Mutations in a minibinder against a Pseudomonas DUF2513 protein

A tryptophan, set on a strand beside an arginine, is the most distinctive residue of the site considered here on a DUF2513 domain-containing protein from Pseudomonas. The site also includes leucine-bearing strands and loops rich in small and acidic residues. All structures and effects on binding were computed from a model's assessment of the interface, and none was measured.

Target sequence: MKRDMDVIRQILLALDEDGVLLLTGVDGMDKDVFCFHAQLLLEAGLAEGALGSKNRGYPASAQLWRLTWEGFDFAATIREETLWKKAKDVILKPSASWSFGLLREYLKTEMARKLPGLEQIL

Starting binder, 94 residues: GHERAKEILARMGVSEDHLTPEGVSRGRKVTRRQLEALSDEELEAILRYFEYLRQEAREAEPPDEERRRQREAFILVLERLIEAVRREQRRQRQ

The two are predicted to dock like this:
Amino acid sequence: MKRDMDVIRQILLALDEDGVLLLTGVDGMDKDVFCFHAQLLLEAGLAEGALGSKNRGYPASAQLWRLTWEGFDFAATIREETLWKKAKDVILKPSASWSFGLLREYLKTEMARKLPGLEQIL
Amino acid sequence: GHERAKEILARMGVSEDHLTPEGVSRGRKVTRRQLEALSDEELEAILRYFEYLRQEAREAEPPDEERRRQREAFILVLERLIEAVRREQRRQRQ
Repeated sequence: MKRDMDVIRQILLALDEDGVLLLTGVDGMDKDVFCFHAQLLLEAGLAEGALGSKNRGYPASAQLWRLTWEGFDFAATIREETLWKKAKDVILKPSASWSFGLLREYLKTEMARKLPGLEQIL
Repeated sequence: GHERAKEILARMGVSEDHLTPEGVSRGRKVTRRQLEALSDEELEAILRYFEYLRQEAREAEPPDEERRRQREAFILVLERLIEAVRREQRRQRQ
């Protein structure tokens, strides 16, 4: 199974909803897909939670409790659908070489350009 | 005994079959708003039920590795839920 940034976005936005205390899945998302990506979110320092024992290279269960500081920051850049679509076209295209760091910098830069006053905060 | 707690949880969208070692992986979301809507009596009822389920799960003897993983995951979810309910109880007292 490969990392899917649309799945990452779905999980992060589910955690970004006000008052979330526990997330053990997303509606319509296969359990294995959720657990694989929850592991990646913890490894990247974007969320806090706990993983169950691994089965076939990924955890058999996962629970997410909250976003980290970095997780909230990243969620803010991916929340707007237009920016996300643009990032997918420019950075994530199958033939393009990319990294999480490149994606993050692109999103931050594009968000700042669309909100002139926000540039001084970012 | 636990029928009150099950009724409260059903109102919150948490079905009884999700509160088993086999069902915990089917996914759910619990929010602060759901707990804030409960009275102290209702919070105490679900707290006692979660503690009962945790003790029952701790005493289980899983027959294989898959069931052991399910039990482990279930206990971890219950521990998170117990802490969340206790935190809300403390908040209501302030």

The first candidate, with valine in place of the binder's Lys29, left the predicted hold on the target looser than at the start. On the binder's strand, the lysine had formed a salt bridge with target Glu17 and lain against Val20 and Leu23. The variant could not be placed reliably, but valine has neither the charge nor the reach for that bridge.

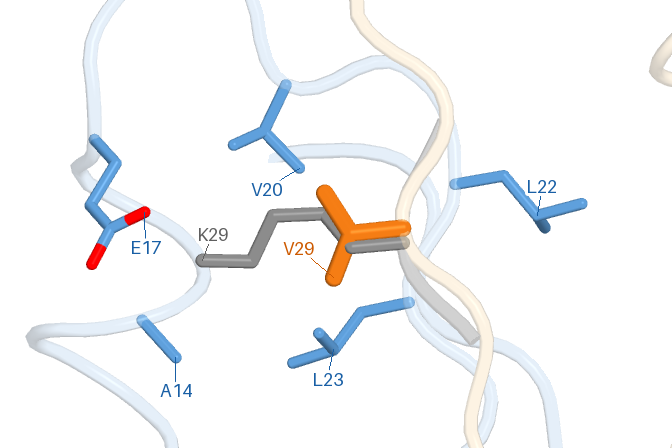
Valine in place of Lys29 near target Glu17, Val20 and Leu23, with the old side chain gray, the new one orange and target residues blue. Here and below, any dashes link polar atoms that lie close in one sampled model; the description keeps to bonds found in a majority of the models.

With leucine in place of Val77, in the binder's fourth helix, predicted binding went down. The valine had only grazed target Leu22, Thr24 and Gln63. No dependable arrangement emerged for the variant, so crowding by the longer side chain was only a possible explanation.

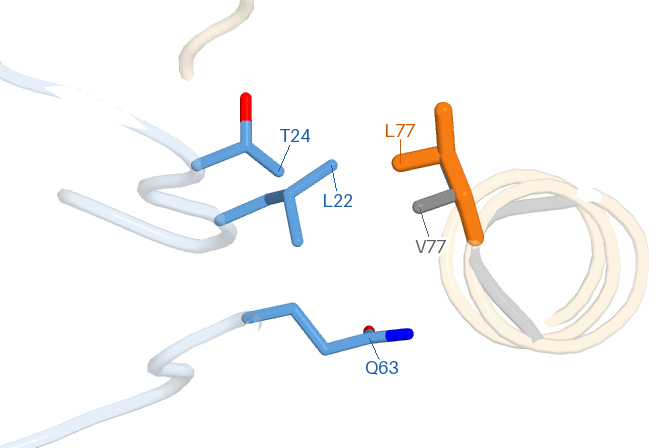
Leucine in place of Val77, laid onto the earlier design's pose, with target Leu22, Thr24 and Gln63.

The binder was next given leucine in place of Arg80, and its modelled grip was greatly loosened. This fourth-helix arginine had rested on target Trp65, despite the like charge of target Arg66 nearby. The variant's position was uncertain, but a branched leucine may cover the indole ring less well than a long, flexible side chain.

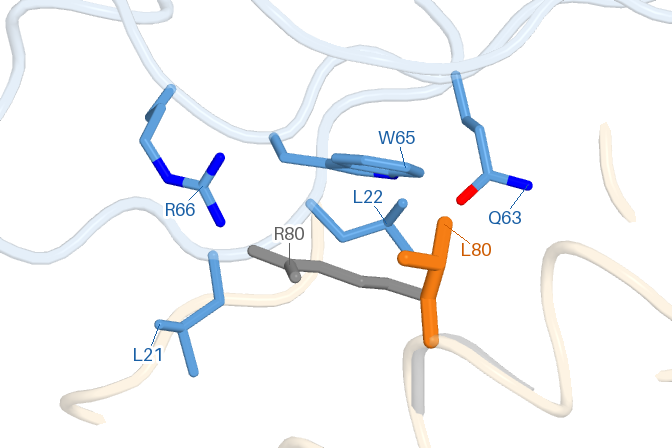
Leucine in place of Arg80, laid onto the earlier design's pose, with target Gln63, Trp65 and Arg66.

When glutamate was introduced in place of Arg28, in a binder loop, binding was predicted to improve. Both residues made the same backbone hydrogen bonds with target Thr24, while binder Arg69 lost its contacts with target Ser53 and Lys54. The contacts therefore did not explain the gain. This candidate became the best design so far, and Glu28 was carried forward.

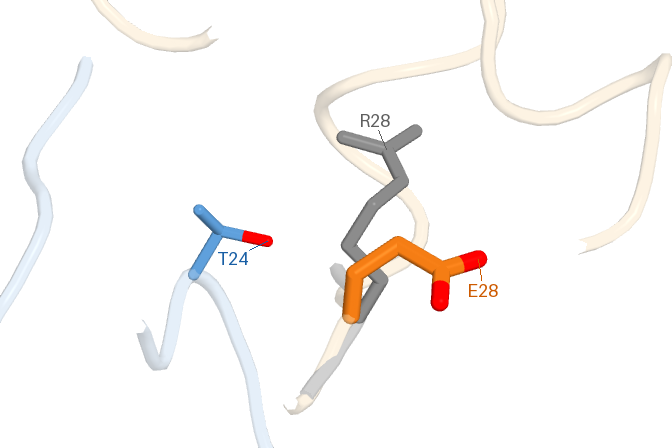
Glutamate in place of Arg28, beside target Thr24.

Arginine in place of Glu28, together with tyrosine in place of Lys29, left the computed hold far looser than in the best design so far. The complex could not be modelled with confidence. The pair undid the preceding gain and removed the charge that had met target Glu17, and both changes may have contributed.

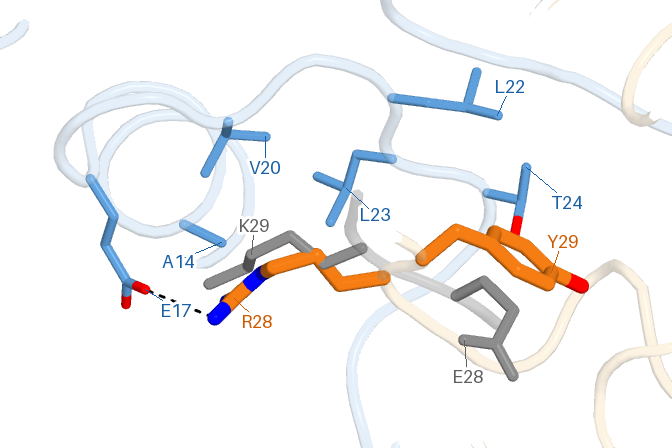
Arginine in place of Glu28 and tyrosine in place of Lys29, with target Glu17, Val20, Leu23 and Thr24.

Phenylalanine in place of Leu35, in the binder's second helix, brought predicted binding down. Leucine had nestled against target Leu21, which the ring scarcely reached. Binder Arg69, Leu76 and Leu81 also lost contacts with target Asn55, Gln63 and Leu22, respectively, suggesting that the added bulk disturbed the seating of the fourth helix.

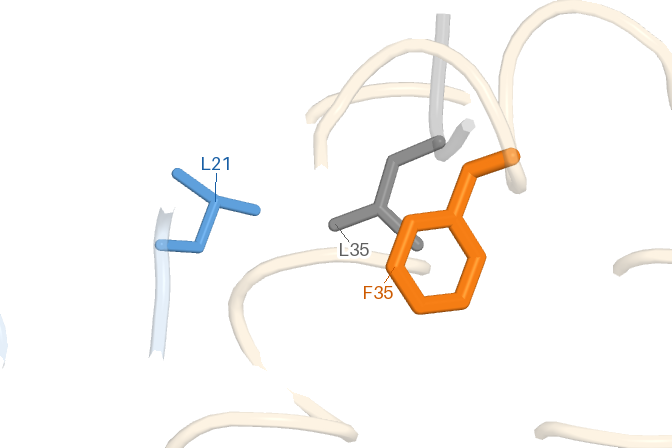
Phenylalanine in place of Leu35, beside target Leu21.

The fourth helix was altered with arginine in place of Ala73, and the binder's predicted grip became much looser. Alanine had made only glancing contact with target Ser61. The variant had no trustworthy placement, though a large charged group may be hard to accommodate there.

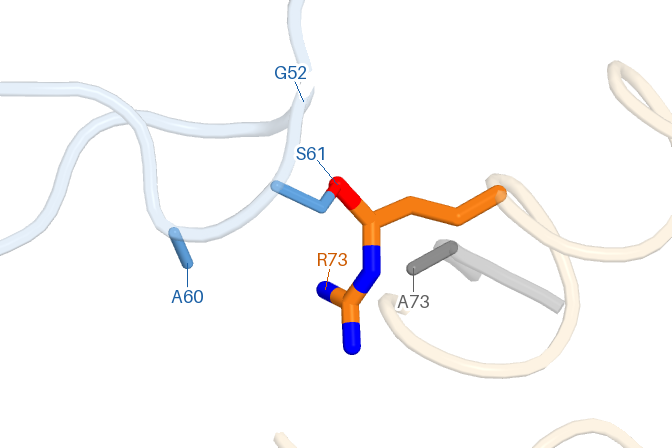
Arginine in place of Ala73, with target Gly52, Ala60 and Ser61.

When the binder received tyrosine in place of both Arg32 and Val77, binding was expected to weaken sharply. Arg32, in the second helix, had shared a backbone hydrogen bond with target Gly19 and lain against Gly19 and Leu21, whereas Val77 had only brushed the target. The variant's geometry was unresolved, and neither ring could be blamed alone.

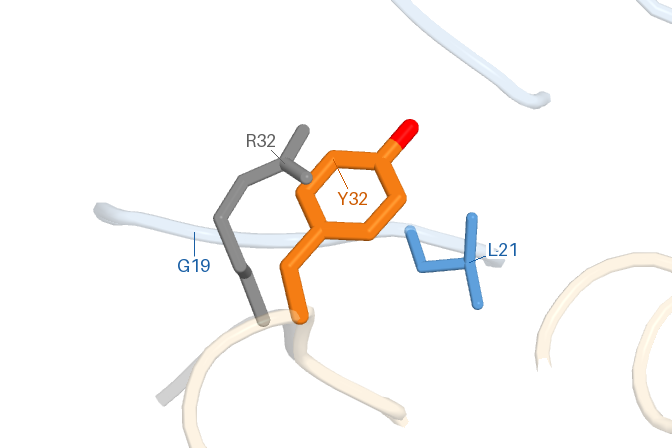
Tyrosine in place of Arg32, with target Gly19 and Leu21.

Aspartate in place of Arg69 and methionine in place of Ala73, both in the fourth helix, left the modelled hold tighter. Arg69 had leaned on target Asn55, whereas aspartate met Gly52 and hydrogen-bonded with Ser53. Methionine spread across target Ala50, Leu51, Gly52, Ser61, Ala62 and Gln63, with a backbone hydrogen bond to Gln63, apparently covering a surface that alanine had left open.

Elsewhere, binder Val77 settled against target Leu22, while binder Leu35 and Arg80 lost contacts with target Leu21, and binder Leu76 lost its hydrogen bond to target Gln63. The gain could not be divided between the mutations, and both joined Glu28 in the best design so far.

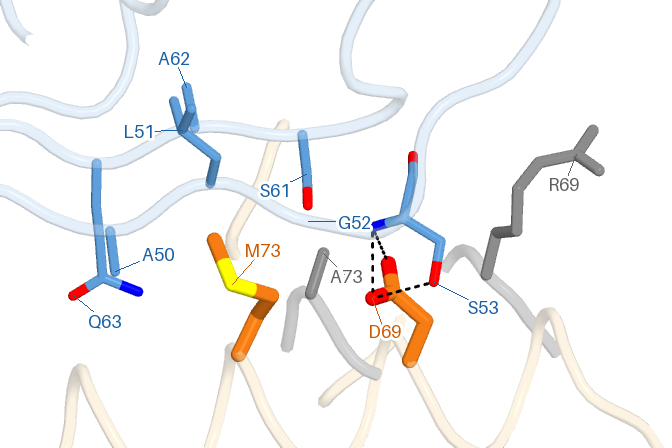
Aspartate in place of Arg69 and methionine in place of Ala73, with target Ala50 to Ser53 and Ser61 to Gln63.

With serine in place of Val30 and phenylalanine in place of Leu35, computed binding fell steeply. Val30 had paired its backbone with target Leu21 and Leu22 and rested against Leu22, while binder Leu35 had only skimmed Leu21. No reliable complex was obtained. Serine favors strands less than valine and may have weakened the pairing, but Phe35 had already been unfavorable alone.

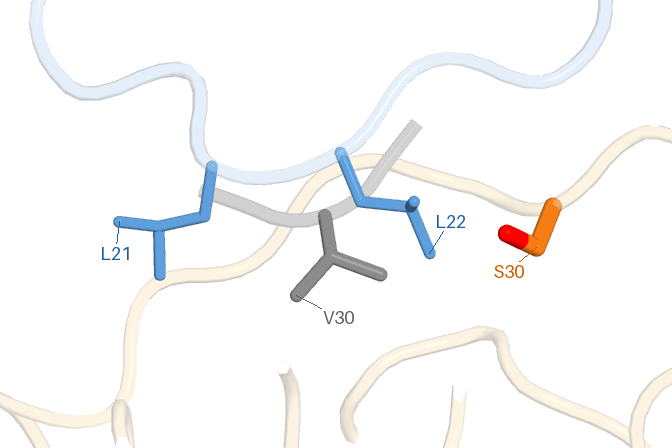
Serine in place of Val30, laid onto the earlier design's pose, with target Leu21 and Leu22.

Another candidate carried methionine in place of Val30 and valine in place of Met73. Its predicted grip was greatly loosened, and its position on the target was uncertain. Valine was probably too short to span the surface around target Ala50 and Ala62, although the methionine might also have disturbed the pairing with target Leu21 and Leu22.

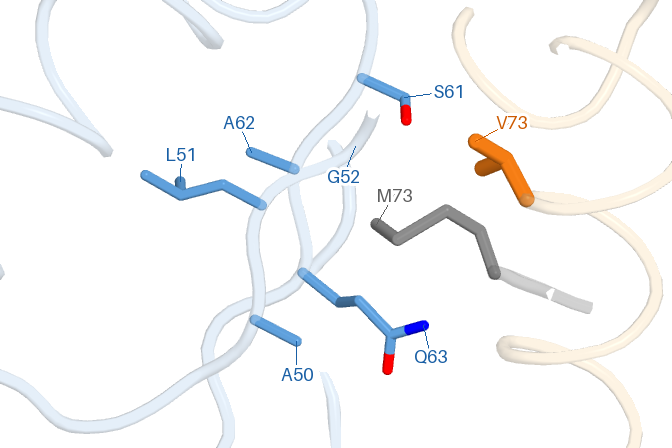
Valine in place of Met73, with target Ala50 to Gly52 and Ser61 to Gln63.

When phenylalanine was introduced in place of Glu28, binding was predicted to improve greatly. The loop kept its backbone hydrogen bonds with target Thr24, and the ring now lay against Leu22 and Thr24, plausibly burying nonpolar surface that glutamate could not. Binder Val24 and Leu76 gained packing against target Thr24 and Gln63, respectively, and binder Lys29 bonded to the backbone of target Ala14, although binder Val30 no longer rested on Leu22. Phe28 joined Asp69 and Met73 in the best design so far.

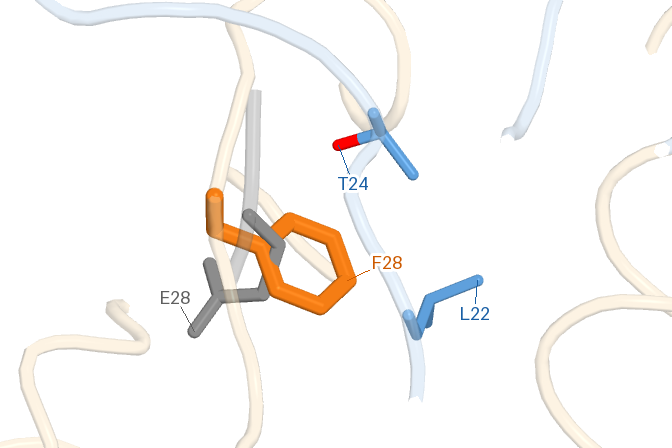
Phenylalanine in place of Glu28, with target Leu22 and Thr24.

Arginine in place of Gln92 left the predicted hold about as it was. Neither residue, near the end of the binder's fourth helix, made lasting contact with the target, and the mutation was not kept.

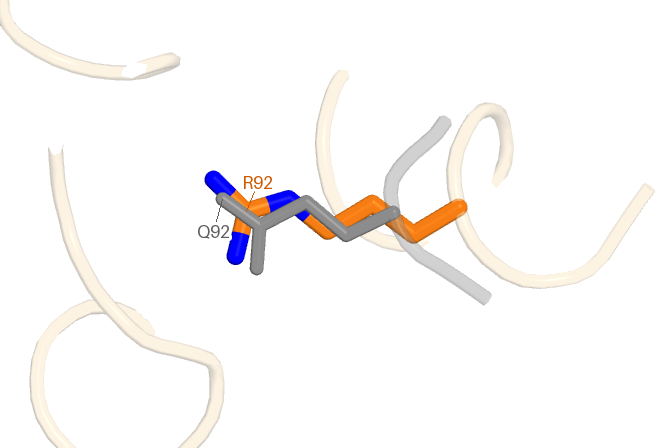
Arginine in place of Gln92, with no target residue close enough to be drawn.

Glutamine in place of Val24 and histidine in place of Phe28, both loop positions in the binder, sent modelled binding down. Glutamine hardly met target Thr24, where valine had both packed and hydrogen-bonded. Histidine added a hydrogen bond to Thr24 but lost the ring's packing there and on target Leu22. Binder Val30 regained Leu22, while binder Lys29 and Leu76 lost contacts. The added polar bond seemed not to repay the lost packing, though neither mutation was isolated.

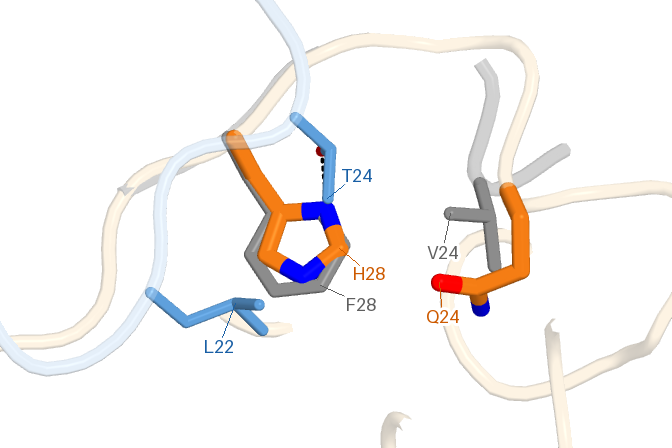
Glutamine in place of Val24 and histidine in place of Phe28, with target Leu22 and Thr24.

The binder was given methionine in place of Leu81, and its computed grip was essentially unchanged. Both side chains reached target Leu22 from the fourth helix, suggesting that either nonpolar residue could serve. Leucine was retained.

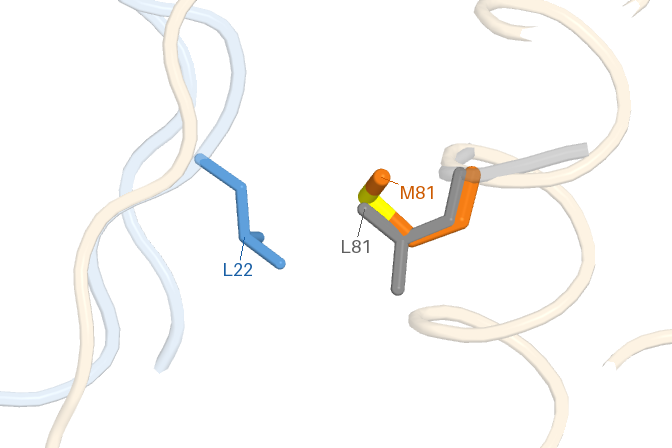
Methionine in place of Leu81, beside target Leu22.

When lysine stood in place of Phe28 and glutamate in place of Arg80, binding was predicted to weaken greatly. Lysine kept the backbone bonds to target Thr24, added one to Gly25 and formed a salt bridge with Asp27. Glutamate stayed on target Trp65 and bridged to Arg66. However, the ring's packing disappeared, as did the contacts that binder Val24, Lys29 and Leu76 had gained with it. The new charge pairs apparently did not compensate, although each mutation's share was unknown.

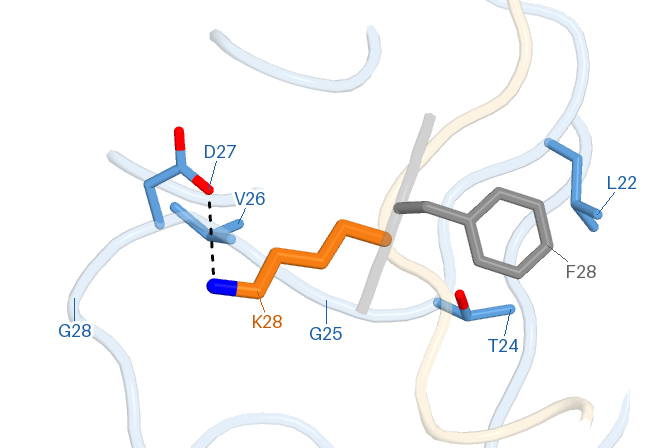
Lysine in place of Phe28, with target Leu22, Thr24, Gly25 and Asp27.

The best design overall carried phenylalanine in place of Arg28, aspartate in place of Arg69 and methionine in place of Ala73. It was predicted to bind far better than the start, with a confidently modelled interface.

Final sequence: GHERAKEILARMGVSEDHLTPEGVSRGFKVTRRQLEALSDEELEAILRYFEYLRQEAREAEPPDEERRDQREMFILVLERLIEAVRREQRRQRQ

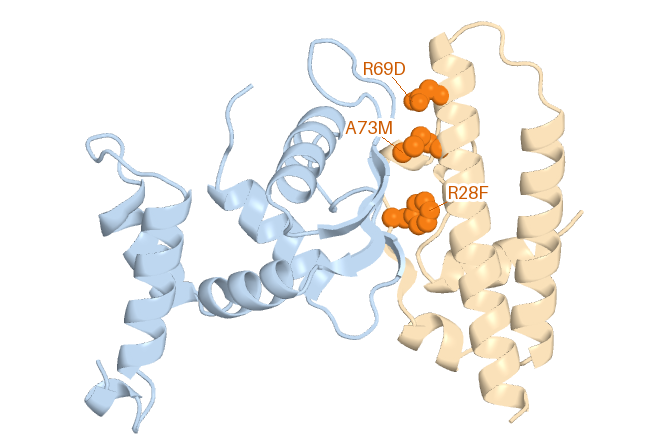
The whole final complex, with the target pale blue, the binder pale orange and side chains that differ from the start as orange spheres.

Taken together, the predictions favored a binder whose residues 28, 30 and 32 bonded backbone to backbone along target Gly19 to Thr24. The preferred side chains there were a nonpolar aromatic ring at 28 against target Leu22 and Thr24, lysine at 29 for target Glu17, valines at 24 and 30, and leucine at 35. On the fourth helix, they favored aspartate at 69 beside target Ser53 together with a long, uncharged methionine at 73, a compact valine at 77, arginine at 80 over target Trp65, and leucine or methionine at 81. They disfavored valine at 29, extra bulk at 35 or 77, arginine at 73, leucine at 80, and combinations that traded the packing around position 28 for hydrogen bonds or salt bridges.